Scientist: The site on this DUF3598 domain-containing protein from Synechococcales mixes leucines with arginines and acidic residues. How does a nanobody cover the greasy parts without stranding a charge?

The target is: MTQAFSASSVRADWSPSPEPKQWQQLRQSLLPGDSWRFVDATSTDQLEAGEYIRRPRTVGDSVELDAGLILKKADQPEWSVRVVPMRAVCPEDRLERKDANGGWTPYPGRAVTAVRVRWICSL

The starting nanobody is: QVQLQESGGGLVQPGGSLRLSCAASGTTDIPIDMGWYRQAPGKERELVASIDFAGDTGYAESVEGRFTISRDNVKNTLYLQMNSLKPEDTAMYYCRDYDYESWGQGTQVTVSS

Predicted structure:
Amino acid sequence: MTQAFSASSVRADWSPSPEPKQWQQLRQSLLPGDSWRFVDATSTDQLEAGEYIRRPRTVGDSVELDAGLILKKADQPEWSVRVVPMRAVCPEDRLERKDANGGWTPYPGRAVTAVRVRWICSL
Amino acid sequence: QVQLQESGGGLVQPGGSLRLSCAASGTTDIPIDMGWYRQAPGKERELVASIDFAGDTGYAESVEGRFTISRDNVKNTLYLQMNSLKPEDTAMYYCRDYDYESWGQGTQVTVSS
């Protein structure tokens, strides 16, 4: 009773689904290091993508983290991997990316970005 | 490391349409997020539309319903379809690739009778 009650009443209510086995294998072979937490997977006619985060750390009103992205274009056999330092700006439900100068640049969101930021900020 | 080249701007009557393109070169990697910005004379550069690798979009309130952003991940090309253009849409339009923190040179859109 209490766990289901807590989960349903607190926030905009999105959390990641369990990591699919095929993505677990890709993460283990492709993303550097460990501690990656699955966020979502996307498959379209142009690409397949797996999204991960690691090492969320609260700094003031923000959560700093690494975003990991595993990508494959439909017309290519190779996977590509990117690791991007980011922060969730929790009062504003938005993301920022660390730029080459060590500062923070607003990161354009998707329709679901606010929901994901709230989840990140609840960790 | 990535070069962005905008095209498709021009002079158009109010109510007209234009389609902007942004070709990316210098890499075969899929850009994660891309966007269109614009800067009118005397104003700050503002986000117009954004799209991620999965095709999810966001729009500024002033253009929603009139502009459509899209991308072709095979060609690494970003598009902005602009319909029902108004004089206040007059601006230099810039393409941005957030993965490489790159901007294009811009393409001018002028909406004038």

Colleague: We can weigh each variant against the parent, the best design so far, numbering residues sequentially rather than by an antibody scheme. All structures and binding changes here are computed, and none is confirmed by measurement.

Scientist: Take D29W, Y98F, D99Q and E101N. Binder Y98 meets target R97 and P108, and binder D99 pairs with target R82 and R97. Binder D29 grazes target S80 and R82, and E101 grazes target K98 through A100. Might this variant bind more poorly?

Colleague: Yes, poorer binding is expected, with no reliable pose. Removing acids beside target arginines may cost attraction, though the edits can't be separated.

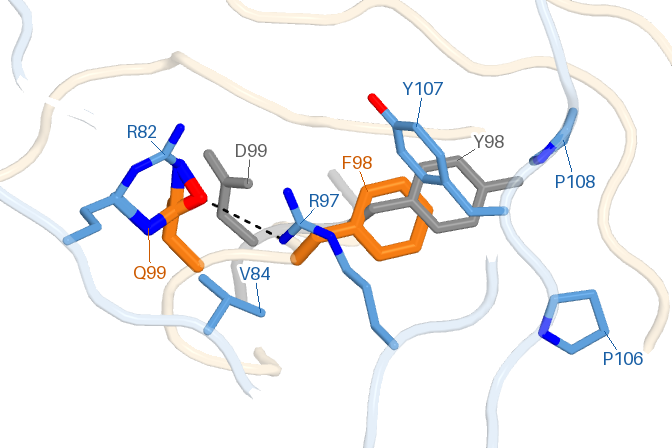
Binder edits D99Q and Y98F near target R82, R97 and P108, with old side chains gray, new ones orange and target residues blue. Each close-up shows one of several predicted models, with close polar atoms joined by dashes; the text goes by what most predictions agree on, which may be fewer bonds.

Scientist: Binder I30 rests against target L47 and K73, its backbone bonded to R82, while binder D56 brushes target R110. Before I order I30A with D56A, does the pair hurt?

Colleague: Yes, predicted binding suffers, and the placement becomes uncertain. Alanine may be too short to replace the isoleucine's packing, but the lost acid could matter too.

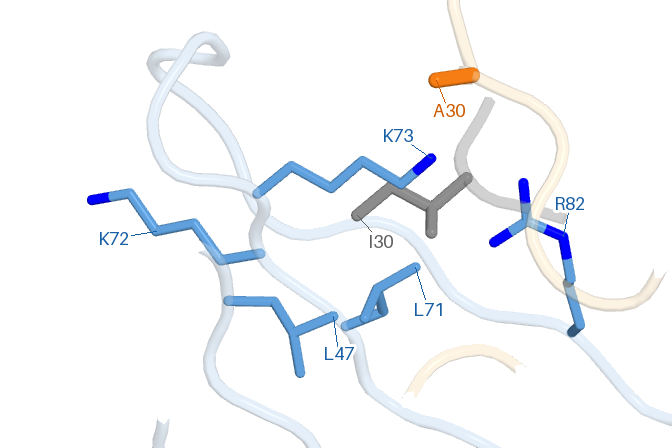
Binder I30A near target L47, K73 and R82.

Scientist: Binder S50, in CDR2, touches target P108 and hydrogen-bonds to the G109 backbone. Suppose S50D were present. Would this be a poorer binder?

Colleague: No, a better one by prediction, so it becomes the parent. The aspartate keeps P108 and forms a salt bridge with target R110. That pairing probably outweighs the lost backbone bonds to target G109 and, from binder Y98, to target R97.

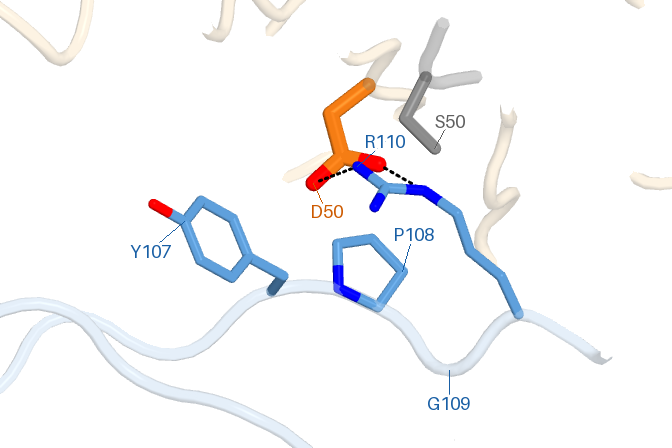
Binder S50D near target P108, G109 and R110.

Scientist: Binder D50, D52 and D56 all engage target R110, with D50 also on P108 and D56 on V112. Binder Y98 skims target R97. Can a variant with D50R, D52E, D56S and Y98W out-bind the parent?

Colleague: No, it is predicted to fall far short, with no dependable pose. Placing an arginine where an acid faced target R110 plausibly turns attraction into repulsion.

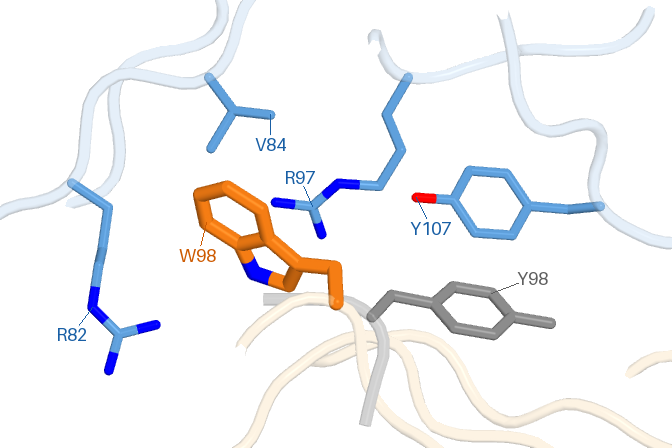
Binder Y98W near target R82 and R97, with the variant overlaid on the parent's pose.

Scientist: Consider I51V, D52L, F53M and R96P. Binder D52 pairs with target R110, and F53 covers target A49, E51, L69 and L71. Binder I51 and R96 only graze target R110 and T105, respectively. Might binding weaken?

Colleague: Yes, much poorer binding is expected, and no clear pose emerges. A salt bridge and an aromatic ring go together, and proline may also distort the base of CDR3.

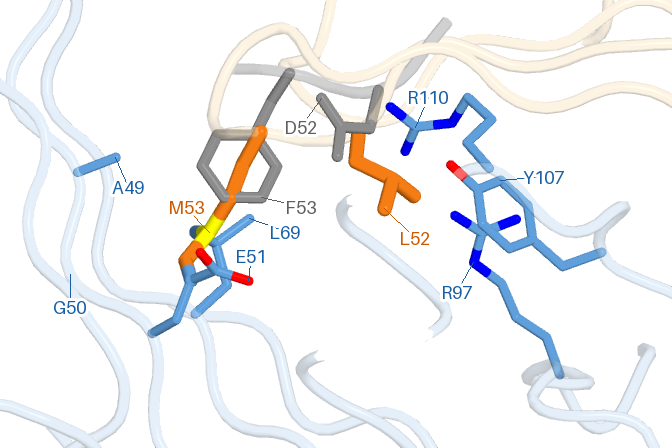
Binder F53M and D52L near target E51, L69 and R110.

Scientist: Next are I30V, D56H, G58D and D99E. Binder I30 contacts target K73 and R82, D56 contacts target R110 and V112, G58 brushes target G109 and R110, and D99 pairs with target R82 and R97. Would ordering this set cost me binding?

Colleague: No, it should help, and all of it carries forward. V30 adds target L71, H56 retains V112, D58 lies against R110, and E99 pairs with R82 alone. An acid at 58 may suit that basic loop, but no edit earns the credit individually.

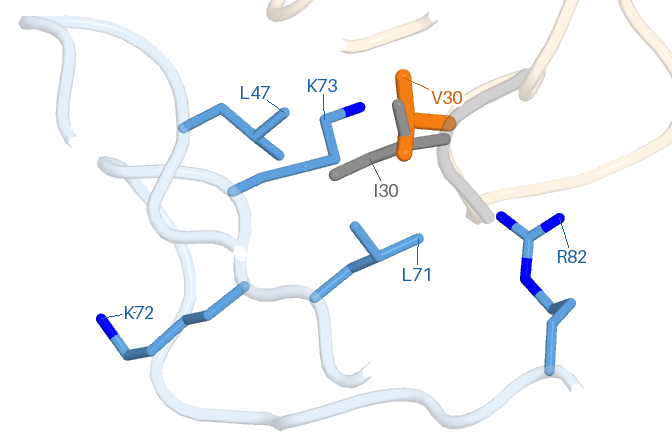
Binder I30V near target L71, K73 and R82.

Scientist: Binder M34 has no lasting target contact, and A54 touches target T42. Suppose M34L and A54L were present. Would binding be poorer?

Colleague: No, it is predicted to be far better, making this the parent. L54 stays on target T42, and L34 still lacks a steady contact. Binder D33, D52 and D58 gain contacts with target R97, Y107 and P108, respectively. Leucine may fill the space by T42 better, or L34 may settle the loops from within.

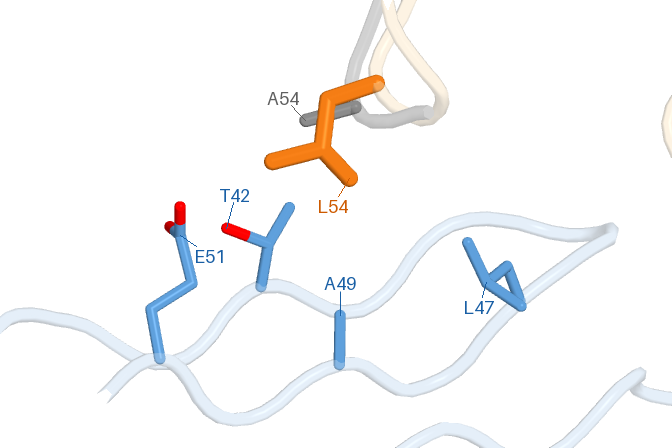
Binder A54L near target T42, L47 and A49.

Scientist: Binder D52 now meets target Y107 and P108, L54 meets T42, H56 meets V112, and D58 hugs the target loop from P108 to R110. Can D52F, L54H, H56N and D58M together beat the parent?

Colleague: No, the prediction falls far short, with no trustworthy pose. Phenylalanine and methionine cannot reproduce the aspartates' hydrogen bonds to target Y107 and the loop backbone, which is one likely cost.

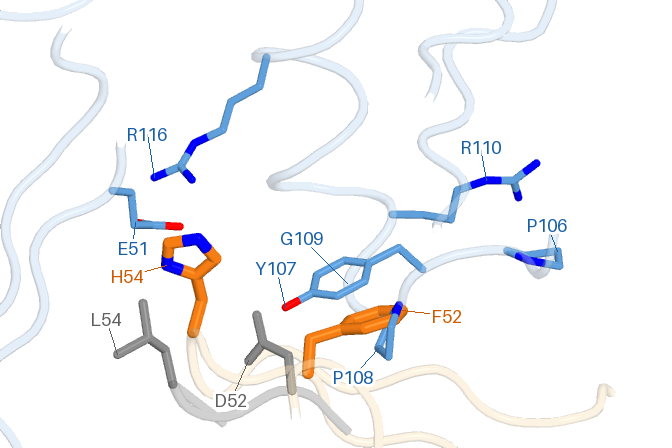
Binder L54H and D52F near target E51, Y107 and R110, with the variant overlaid on the parent's pose.

Scientist: What about D33S, F53W, L54F and Y98F? Binder D33 pairs with target R97 beside Y107 and P108, F53 covers the target patch around L69, L54 touches T42, and Y98 touches R97 and T105. Might this bind more poorly?

Colleague: Yes, far poorer binding is expected. The pose shifts, and W53 keeps only target E51 and L69, although F54 reaches target D40 and A41. S33 bonds to target Y107 but loses the salt bridge, while binder D52 leaves Y107. The bigger rings may push CDR2 out of register.

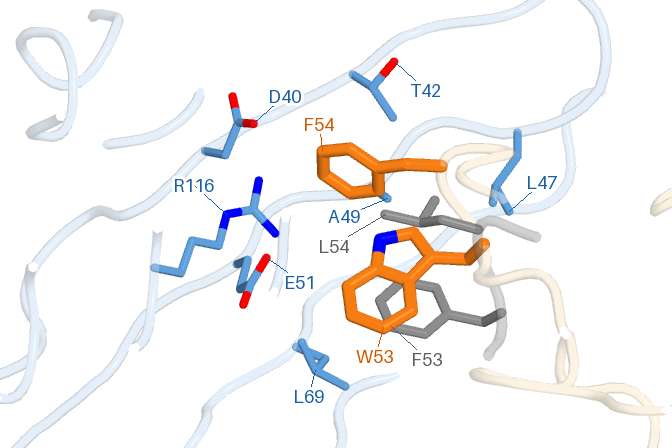
Binder F53W and L54F near target D40, T42, E51 and L69.

Scientist: Binder I32, in CDR1, nestles among target L69, R82 and Y107. Before I put I32T on the order sheet, does it hurt?

Colleague: Yes, predicted binding suffers badly. Threonine only grazes those residues, and binder D33 trades target R97 for R110. This lone edit suggests the spot needs nonpolar bulk, which new polar contacts nearby don't replace.

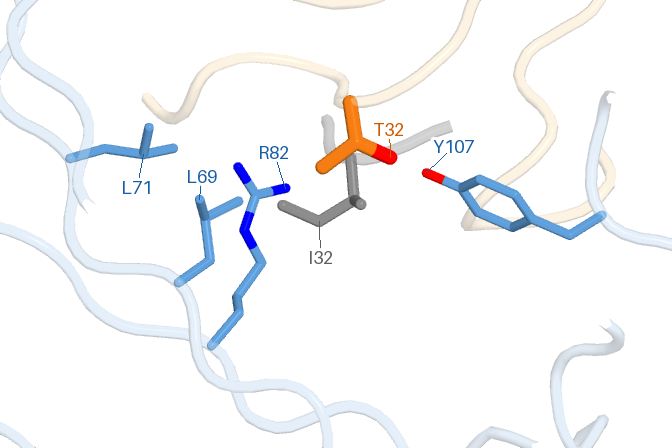
Binder I32T near target L69, R82 and Y107.

Scientist: Binder L54 leans on target T42. Suppose it became L54E. Would the nanobody bind less well?

Colleague: Yes, much less well in the prediction, which finds no settled pose. A carboxylate probably pays to shed water here and may be repelled by nearby target E51. Acids evidently don't suit the whole site.

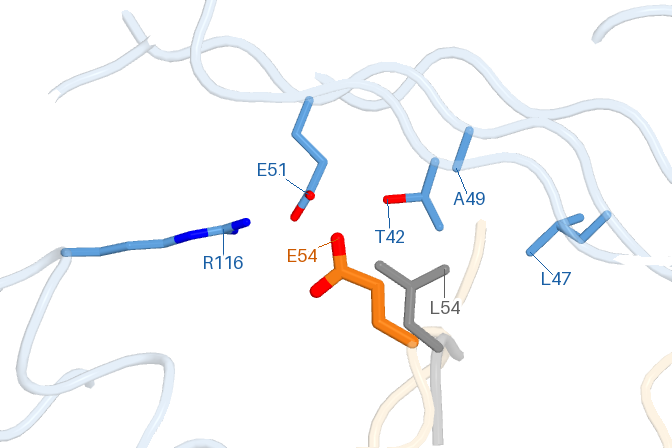
Binder L54E near target T42 and E51, with the variant overlaid on the parent's pose.

Scientist: Binder D29 pairs with target R82 and bonds to S80, while D33 pairs with target R97. Binder Y98 touches target R97 and T105, and E101 touches target A100 and N101. Can D29V, D33G, Y98F and E101V improve on the parent?

Colleague: No, they are predicted to fall well short, without a convincing pose. Stripping CDR1 of its partners for the target arginines is a plausible cause.

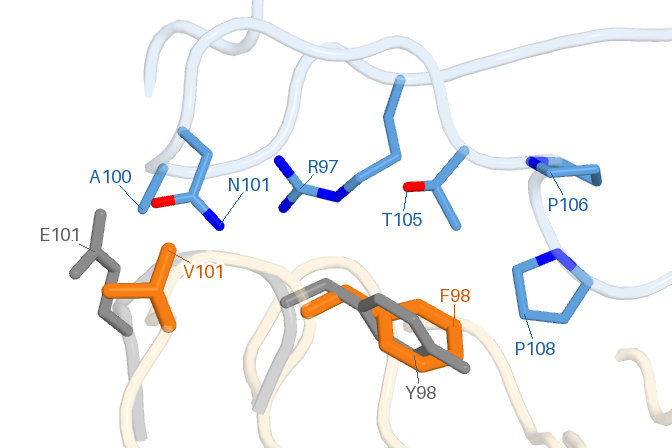
Binder Y98F and E101V near target R97, A100 and T105, with the variant overlaid on the parent's pose.

Scientist: Binder F53 spans target L47, A49, E51, L69 and L71, and binder R96 pairs with target D99. Might F53L with R96Y bind more poorly?

Colleague: Yes, a large loss is expected. L53 reaches only target L47 and L69, Y96 makes no steady contact, and binder D52 leaves target Y107. Leucine seems too small for the patch, though the missing salt bridge may share the blame.

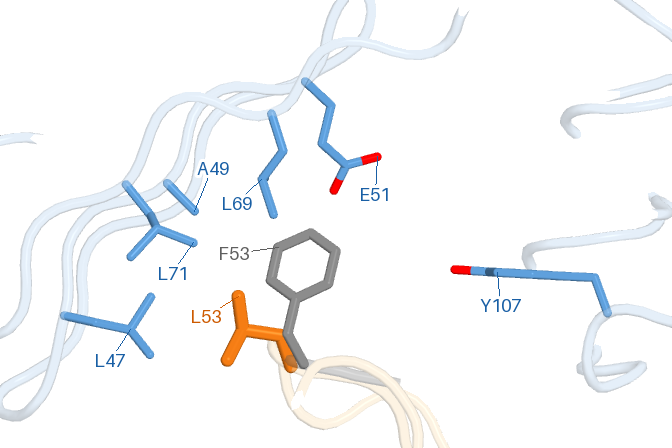
Binder F53L near target L47, A49, E51, L69 and L71.

Scientist: Binder I51 just brushes target P108, with F53 on that same leucine patch. Would I lose binding by ordering I51N with F53Y?

Colleague: Yes, a great deal by prediction, and the pose is unresolved. The added hydroxyl may fit poorly there, or asparagine may unsettle the nanobody's own core.

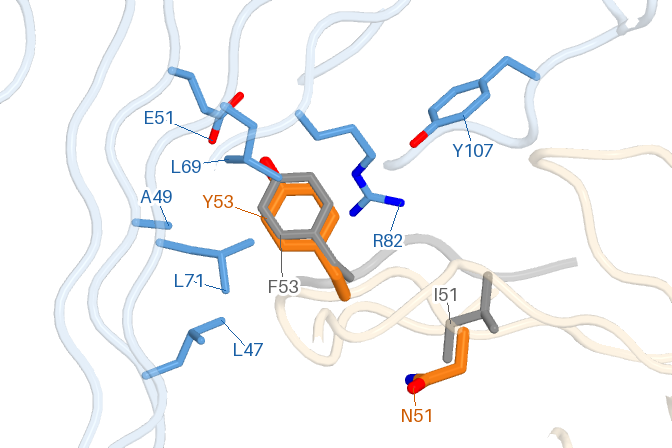
Binder F53Y and I51N near target E51, L69 and L71.

Scientist: Binder D58 bonds to the backbone of target G109 and R110, and E99 pairs with target R82. Suppose D58G and E99D restored the starting residues. Would that give a poorer binder?

Colleague: Yes, a far poorer one in the model. G58 hardly reaches target R110, and binder D52 loses target Y107 and P108. Since binder D99 pairs with both target R82 and R97, I suspect the lost grip at 58, though it isn't isolated.

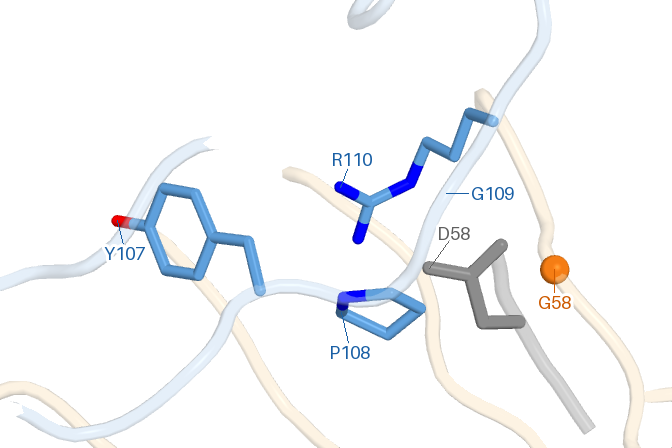
Binder D58G near target P108, G109 and R110.

Scientist: Binder P31 makes glancing contact with target R82. Can the P31R variant out-bind the parent?

Colleague: No, it is expected to fall short. The new arginine sits close to target R82, and repulsion, perhaps with lost loop rigidity, likely outweighs a new hydrogen bond from binder T28 to target Q76.

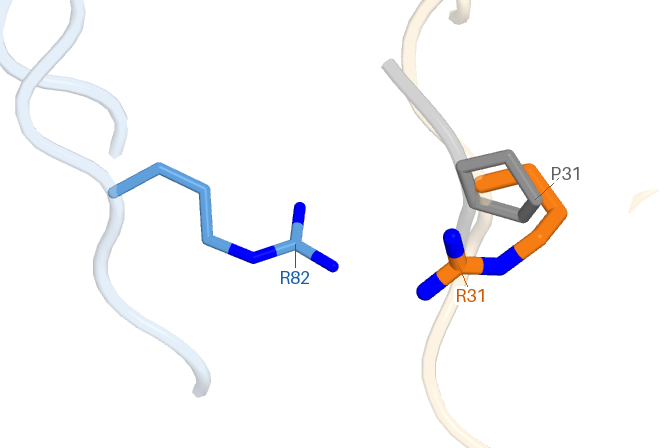
Binder P31R near target R82.

Scientist: Take V30Y, D33L, D58E and E101Q. Binder V30 bonds through its backbone to target R82, D33 pairs with target R97, D58 holds the target's R110 loop, and E101 touches target A100 and N101. Might binding drop?

Colleague: Yes, a steep drop is expected, in a different pose. Y30 moves to target Y107 and P108, L33 to the target leucines, E58 to target R82, and Q101 to target D45 and Q46. These contacts reflect a wholesale rearrangement and say little about each edit.

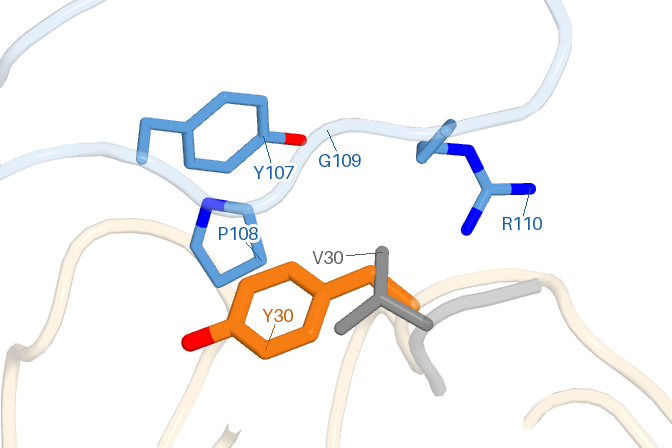
Binder V30Y near target Y107, P108 and R110, with the parent overlaid on the variant's pose.

Scientist: Binder Y98, in CDR3, lies against target R97 and T105. Before I order Y98L, does it hurt?

Colleague: No, it is predicted to be essentially neutral, so the parent stays. Leucine keeps those contacts and adds a backbone bond to target A100, while binder R96 loses target D99. The aromatic ring appears dispensable.

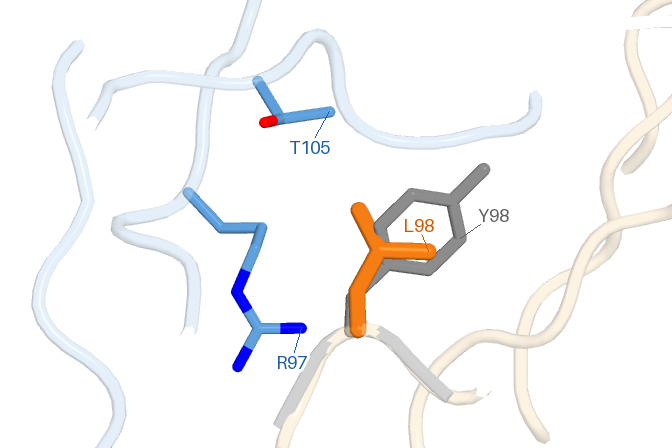
Binder Y98L near target R97 and T105.

Scientist: Binder D29 and E99 both pair with target R82, and D29 also bonds to target S80. Suppose D29H and E99L were present. Would binding be poorer?

Colleague: Yes, far poorer by prediction, with no credible pose. Target R82 would lose its acidic partners, which probably makes it costly to cover.

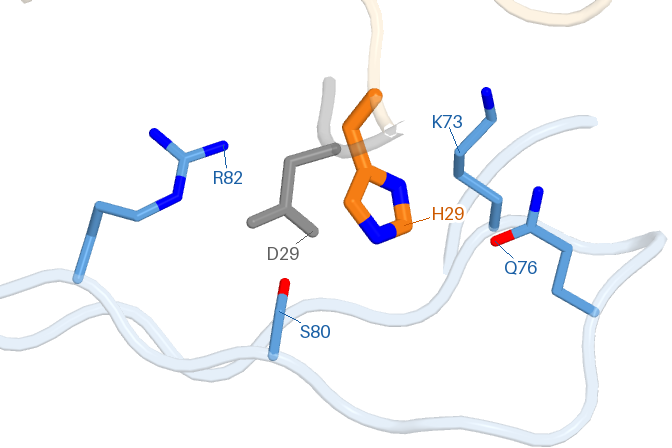
Binder D29H near target S80 and R82, with the variant overlaid on the parent's pose.

Scientist: Which design comes out best, then?

Colleague: The one carrying I30V, M34L, S50D, A54L, D56H, G58D and D99E. It has a confidently modelled interface and is predicted to bind far better than the start.

Its sequence is: QVQLQESGGGLVQPGGSLRLSCAASGTTDVPIDLGWYRQAPGKERELVADIDFLGHTDYAESVEGRFTISRDNVKNTLYLQMNSLKPEDTAMYYCRDYEYESWGQGTQVTVSS

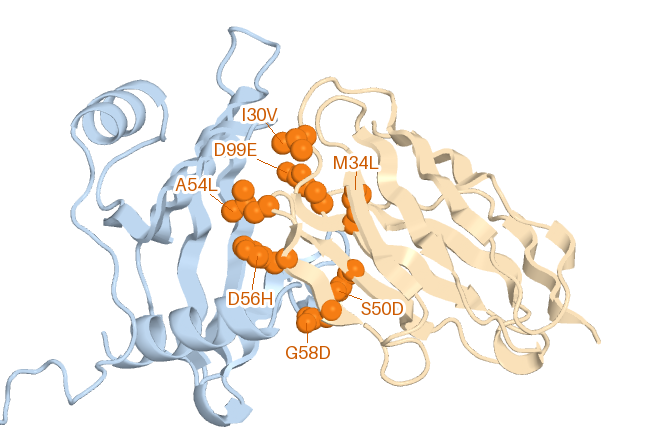
The whole final complex, with the target pale blue, the binder pale orange and side chains that differ from the start as orange spheres.

Scientist: So what does this target want from a binder?

Colleague: The predictions favor nonpolar side chains that fit closely: binder I32 among target L69, R82 and Y107, F53 across the leucine patch, and L54 against target T42. Around them they favor acids, with binder D29 and E99 at target R82, D33 at R97, and D50, D52 and D58 along the target loop from Y107 to R110. Binder position 98 accepts tyrosine or leucine.

Single edits argue against threonine at binder position 32, glutamate at 54 and arginine at 31. Replacing F53 or stripping away the acids also looks unfavorable, though that evidence comes from combined edits.